# Shaping a nanobody against glutaredoxin

The target was glutaredoxin, a small protein that uses glutathione to reduce disulfide bonds.

Target sequence: MPAIDIYTQPGCPYCIRAVRLLTQKGVPFNEINAPHGTPERAESTSRSGGRTTVPQIFIDNTPIGGCDDLMALERAGRLDTLLGKD

Starting binder, a 118-residue nanobody: QVQLQESGGGLVQAGGSLRLSCAASGTDKKFLDEGWYRQAPGKERELVAGIFDDGETFYADSVKSRFTISRDNAKNTVYLQMNSLKPEDTAVYYCAAAKDPDTPIEYWGQGTQVTVSS

Modelled complex:
């Protein structure tokens, strides 16, 4: 089972969309609350190589990007393999 | 210049209904997401409801089944139908929109007051 982390914040529409997709996939994931100005947001920024927005998704410590990047992997049919479902 | 104009707020008795409208102007480009936030006195602004460009909607748990968001693309207008209103729904309601998935909410209206009396 891959380790999946997603950094989010309250009131974030794209965070909601990304979490819905991961939930629909039925895989366990770790949702990390990272409002602006918190140590968790700084961690997300460092791990992503400088991206300051949320959501930020990591699979086995590999930066995937944000919601649009996650959705692009799904549209390309590549997300299930990354999640270990193939 | 993008502008969002809310209307439809006011005073209503508990159990009543209001419909908020948010008319957008100053752009030909479609928003990627649009929504409503609210802020009660002494509280942080919170997400109420939203709609994405593909029609997927989402709602805060506190308003689920009572509020409905919809969009009229021909009028560039987003609506929030609020039914079974409670005093806890009293807040300033803000229309919000974004054109870029990597950007926080870019555009906000000035807000419209909704007051629900018991």

Residues are numbered sequentially along each chain, not by an antibody scheme. The target site centred on a helix carrying Pro13, Tyr14 and Ile16, followed by the positively charged Arg17 and Arg20. Around it lay Arg41, Asp68 and loops bearing Gln9, Gly11, His36, Thr53 and Val54. All structures and binding effects described here were computed, not measured.

Each mutant was built from, and compared with, the best design so far, called the template.

## The target helix and the binder's loops

The first mutant combined Leu32 to Val, Asp33 to Leu, Glu56 to Asp and Phe58 to Arg, and was predicted to grip the target far less tightly. In the template, Asp33 lay against target Tyr14, Glu56 paired with target Arg17 and Arg20, and Phe58 covered target Pro13 and Ile16. The mutant could not be placed reliably, so its contacts offered no explanation. An arginine plausibly suited neither that hydrophobic patch nor the nearby positive charges.

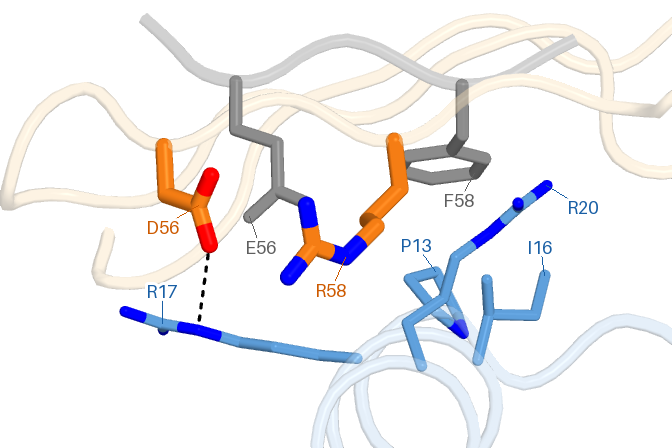
Phe58 to Arg and Glu56 to Asp beside target Pro13, Ile16, Arg17 and Arg20, with old side chains gray, new ones orange and target residues blue. These views use one predicted model apiece and draw its polar contacts as dashes; the discussion ignores those that don't recur across predictions.

With Asp33 to Trp and Pro101 to Ser, binding was expected to strengthen. Trp33, in CDR1, reached target Pro13 as well as Tyr14, laying a broad ring where a charge had been. Ser101, in CDR3, stayed against target Tyr14 and added a hydrogen bond to target Asp68, which proline cannot donate. Binder Asp102 lost a salt bridge to target Arg51 but escaped the like charge of Asp68. Either substitution could have supplied the gain, and both entered the template.

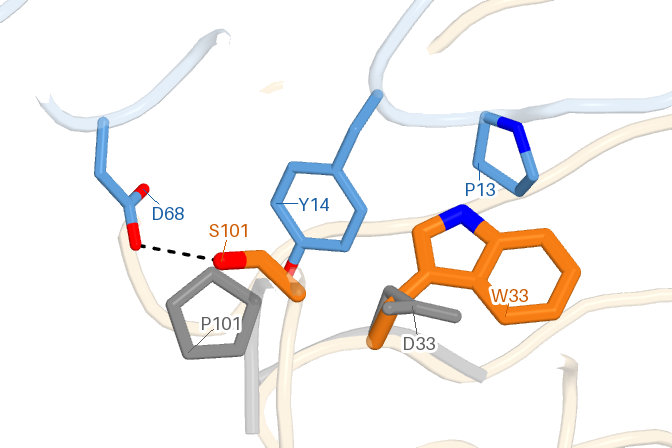
Asp33 to Trp and Pro101 to Ser beside target Pro13, Tyr14 and Asp68.

Changing Pro104 to Asp left predicted binding about the same. The proline had made no lasting contact, whereas the aspartate hydrogen-bonded to target Gln9 and His36. Those bonds may only have repaid the cost of stripping water from a carboxylate. The template kept its proline.

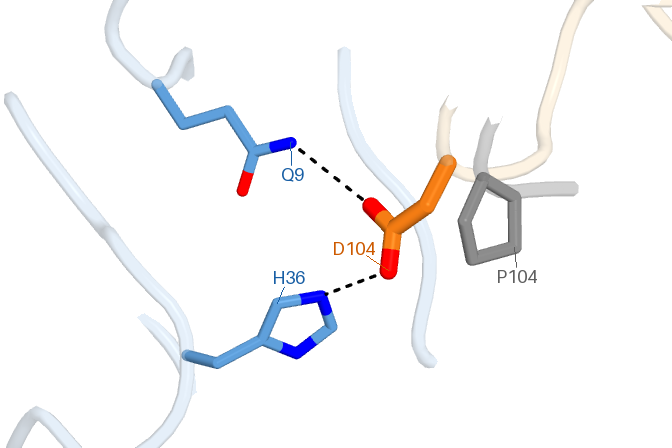
Pro104 to Asp beside target Gln9 and His36.

Leu32 to Phe, Phe52 to Trp and Phe58 to Asn together gave a far looser predicted binder. Phe32 settled against target Tyr14, but position 52 and binder Trp33 both lost touch with that ring. Asn58 still met target Ile16, though an amide is a poor partner for a hydrocarbon. The larger rings may have disturbed the fit around the tyrosine.

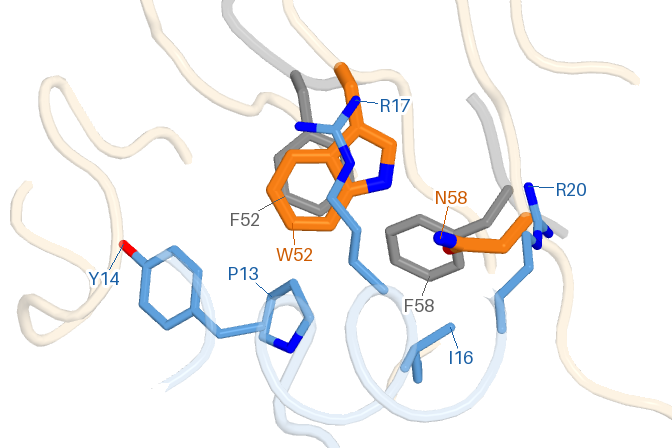
Phe52 to Trp and Phe58 to Asn beside target Pro13, Tyr14, Ile16 and Arg17.

The mutant carrying Lys29 to Ser, Leu32 to Lys, Glu56 to Asp and Phe58 to Ile was predicted to grip more tightly, and became the template. The shorter Asp56 kept the salt bridges to target Arg17 and Arg20 and also nestled against Arg17. Ile58 touched target Pro13 and Ile16, where phenylalanine had by then reached only Ile16. The backbone of Lys32 hydrogen-bonded to target Tyr14, while Ser29 stayed out of contact. A snugger fit along the helix probably outweighed contacts lost by binder Leu47 and Ile105.

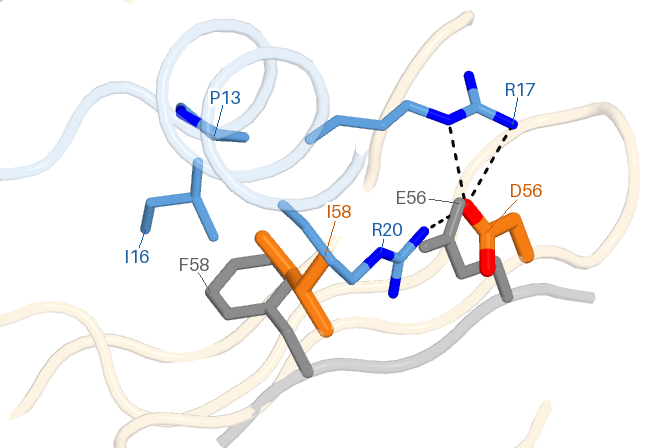
Glu56 to Asp and Phe58 to Ile beside target Pro13, Ile16, Arg17 and Arg20.

## The CDR3 side of the interface

When Thr103 to Asp was applied, binding was expected to remain much as it was. Neither side chain made steady contact with the target, so the new charge apparently had no partner. It was not retained.

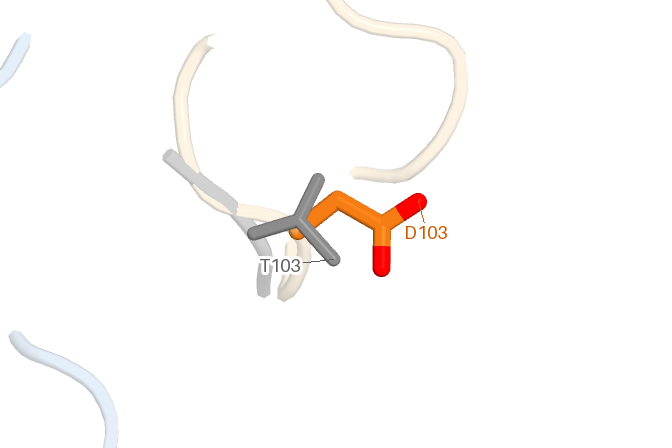
Thr103 to Asp, with no target residue near enough to draw.

Swapping Asp56 to Glu and Ser101 to Glu left modelled binding level with the template, which stayed unchanged. Glu56 reproduced the aspartate's contacts. Glu101 hydrogen-bonded to the backbone of target Cys67 and Asp68, while binder Lys32 traded its bond to target Tyr14 for a salt bridge to Asp68. However, Glu101 also brought its negative charge close to that acid, perhaps cancelling the gains.

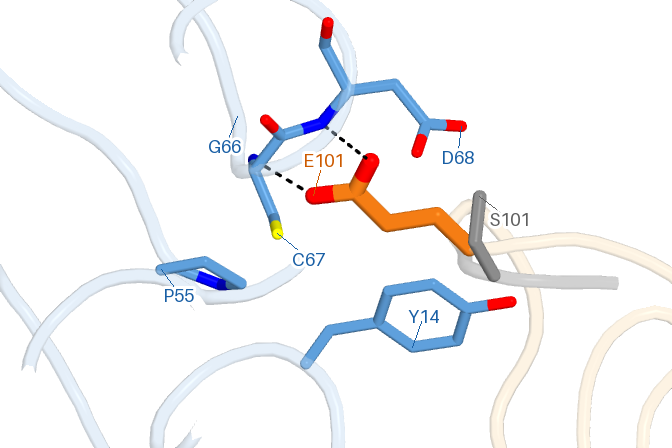
Ser101 to Glu beside target Tyr14, Gly66, Cys67 and Asp68.

## Around target Tyr14, Arg17 and Arg20

Trp33 to Leu with Phe52 to Tyr made the predicted hold far looser. Leu33 touched target Pro13 and Tyr14, and Tyr52 kept the phenylalanine's contacts while hydrogen-bonding to the backbone of target Pro13. Binder Tyr37 lost its packing against target Gly11, but the contacts hardly explained so large a drop.

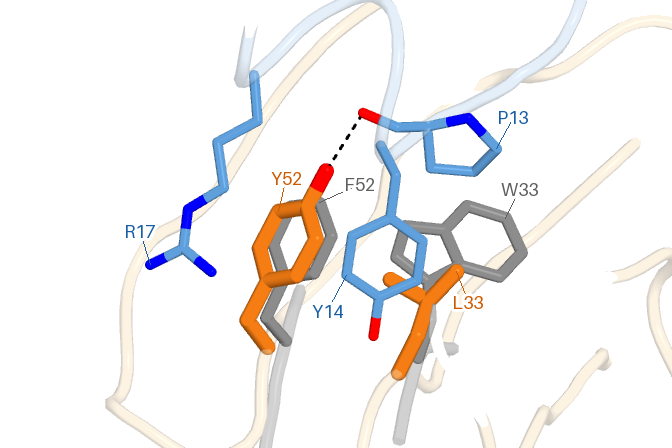
Phe52 to Tyr and Trp33 to Leu beside target Pro13, Tyr14 and Arg17.

The form with Asp56 to Gly and Thr57 to His was computed to grip less tightly. Glycine gave up the salt bridges to target Arg17 and Arg20, and position 57 lost its backbone hydrogen bond to Arg20. Releasing this stretch of CDR2 from the arginines was the likely cost.

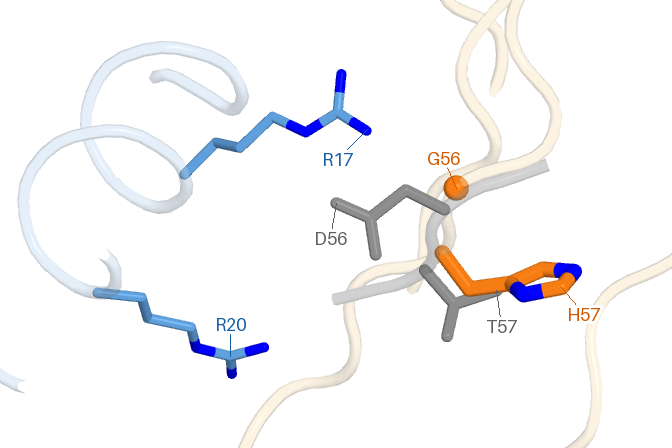
Asp56 to Gly and Thr57 to His beside target Arg17 and Arg20.

With Ala98 to Leu, binding was expected to strengthen. Alanine had made no steady contact, but the longer leucine reached target Tyr14, presumably shielding more of its ring from water. Binder Lys32 also gained a salt bridge to target Asp68. Made alone, this substitution could be credited directly, and it joined the template.

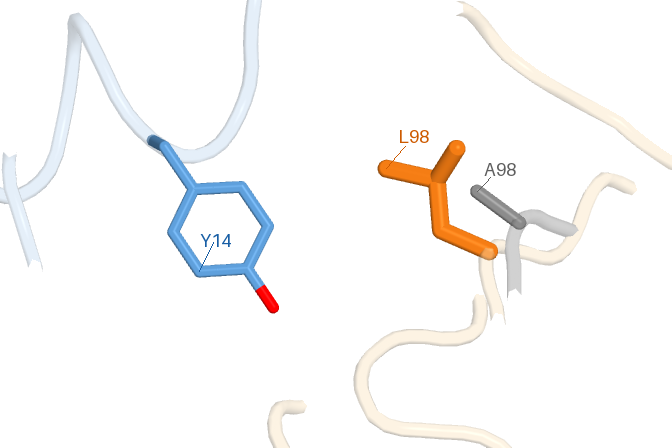
Ala98 to Leu beside target Tyr14.

Introducing Phe52 to Asn, Asp54 to Thr, Asp56 to Asn and Asp102 to Ser produced a much weaker predicted binder. No dependable bound arrangement emerged. The mutant lacked the ring that had covered target Pro13, Tyr14 and Arg17, along with the CDR2 acids facing the arginines, so packing and charge pairing probably suffered together.

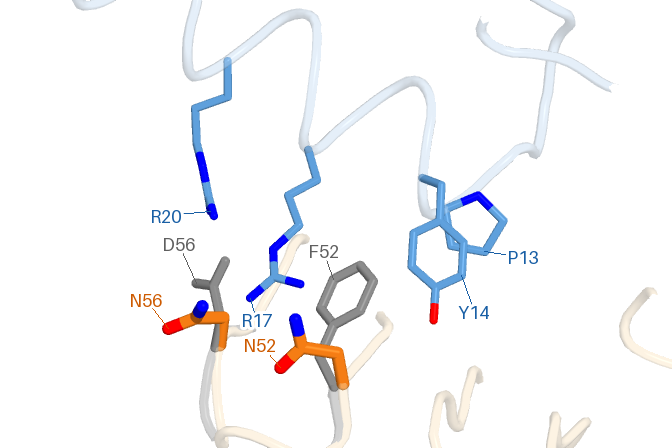
Phe52 to Asn and Asp56 to Asn, laid onto the template's pose beside target Pro13, Tyr14, Arg17 and Arg20.

Asp56 to Gln with Ser101 to Leu was predicted to make the binder far looser. Neutral Gln56 offered only a hydrogen bond to target Arg17 in place of the salt bridges. Leu101 touched target Tyr14 and Asp68 but lacked serine's hydrogen bond to the acid. Binder Lys32 also parted from target Asp68, and Trp33 from target Tyr14. Charged groups on both flanks of the site thus seemed poorly partnered.

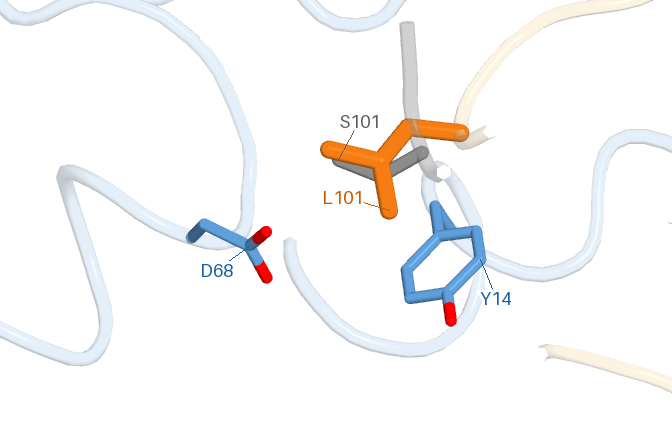
Ser101 to Leu beside target Tyr14 and Asp68.

The mutant with Phe52 to Arg, Asp54 to Gly and Asp56 to Glu was computed to grip far less tightly, and its placement was uncertain. Glutamate had been tolerated at position 56, so suspicion fell on the other substitutions. They put a positive charge where a ring had rested against target Arg17 and removed one of that arginine's acidic partners.

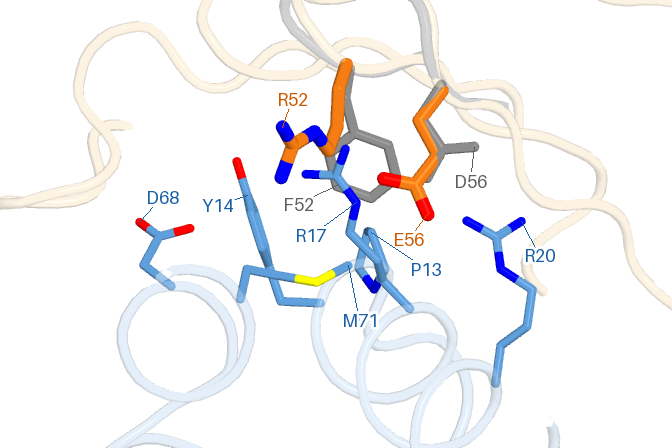
Phe52 to Arg and Asp56 to Glu, laid onto the template's pose beside target Pro13, Tyr14, Arg17 and Arg20.

When Phe52 to Ala, Asp56 to Glu and Asp102 to Ala were applied, predicted binding weakened sharply. Glu56 preserved the salt bridges, and Asp102 had only grazed the target. Ala52, however, lost target Pro13 and scarcely reached Tyr14 and Arg17, making the missing ring the likeliest cause.

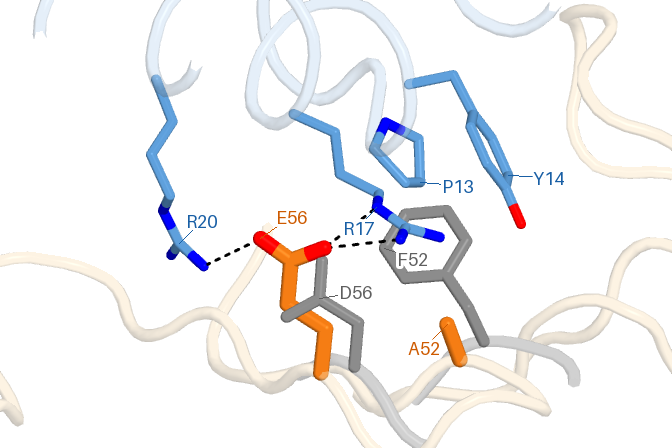
Asp56 to Glu and Phe52 to Ala beside target Pro13, Tyr14, Arg17 and Arg20.

## CDR3 and the target's loops

Swapping Thr103 to Asp and Pro104 to Asp together gave a stronger predicted binder and a new template. Threonine had merely brushed target Thr53. Asp103 lay against target Thr53 and Val54, formed a salt bridge with Arg41, and made backbone-mediated hydrogen bonds with Gln9 and Val54. Asp104 again bonded to target Gln9 and His36. Elsewhere, binder Leu47 gained contact with the helix, while Lys32 and Trp33 lost contacts.

Neither aspartate had helped alone, so Asp104 may have held the loop where Asp103 could find partners. The single mutants came from earlier templates, however, so the intervening changes might also have mattered.

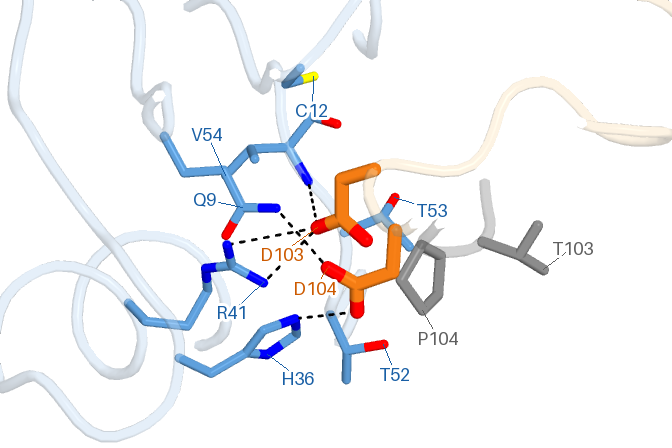
Thr103 to Asp and Pro104 to Asp beside target Gln9, His36, Arg41, Thr53 and Val54, with the old binder laid onto the new pose.

Asp100 to Thr, Asp102 to Gly and Ile105 to Pro were predicted to make the binder tighter, and were carried forward. These positions touched the target lightly at most, before or after. Binder Asp103 gained contact with target Cys12, while Asp104 lost its packing against target His36. The contacts explained little, though a reshaped loop with less crowded negative charge may have helped.

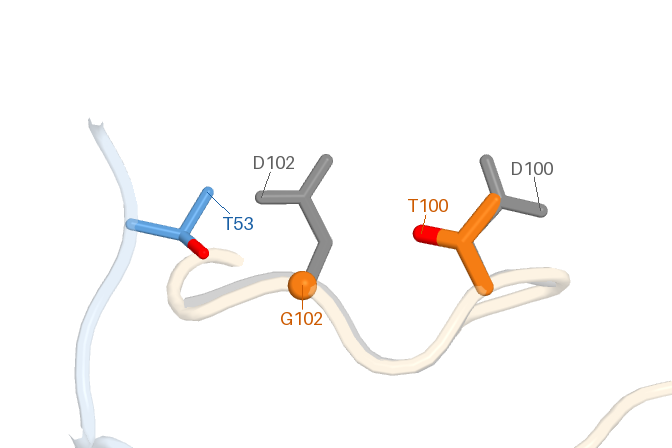
Asp102 to Gly and Asp100 to Thr near target Thr53.

## The whole interface

That last mutant was the best overall, with a confidently modelled interface and far better predicted binding than the starting design.

Final sequence: QVQLQESGGGLVQAGGSLRLSCAASGTDSKFKWEGWYRQAPGKERELVAGIFDDGDTIYADSVKSRFTISRDNAKNTVYLQMNSLKPEDTAVYYCAALKTSGDDPEYWGQGTQVTVSS

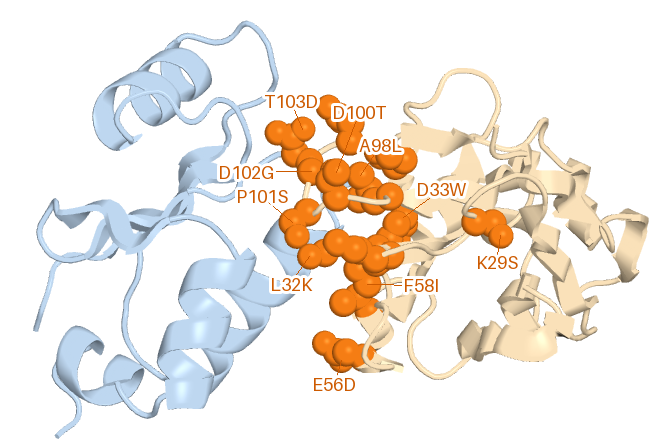
The final complex, with the target pale blue, the binder pale orange and side chains that differ from the start as orange spheres.

The predictions favored hydrophobic cover for target Pro13, Tyr14 and Ile16, supplied by binder Phe52 with Trp33, Leu47, Ile58 and Leu98. Around that core they favored acids at binder positions 54 and 56 facing the helix's arginines, with either aspartate or glutamate serving at 56. In CDR3 they favored a small hydrogen-bond donor at 101 beside target Asp68, and aspartates together at 103 and 104 facing target Gln9, His36 and Arg41.

They argued against replacing Phe52, neutralizing position 56 or making position 58 polar. Every such mutant had weaker predicted binding, although each also carried other substitutions.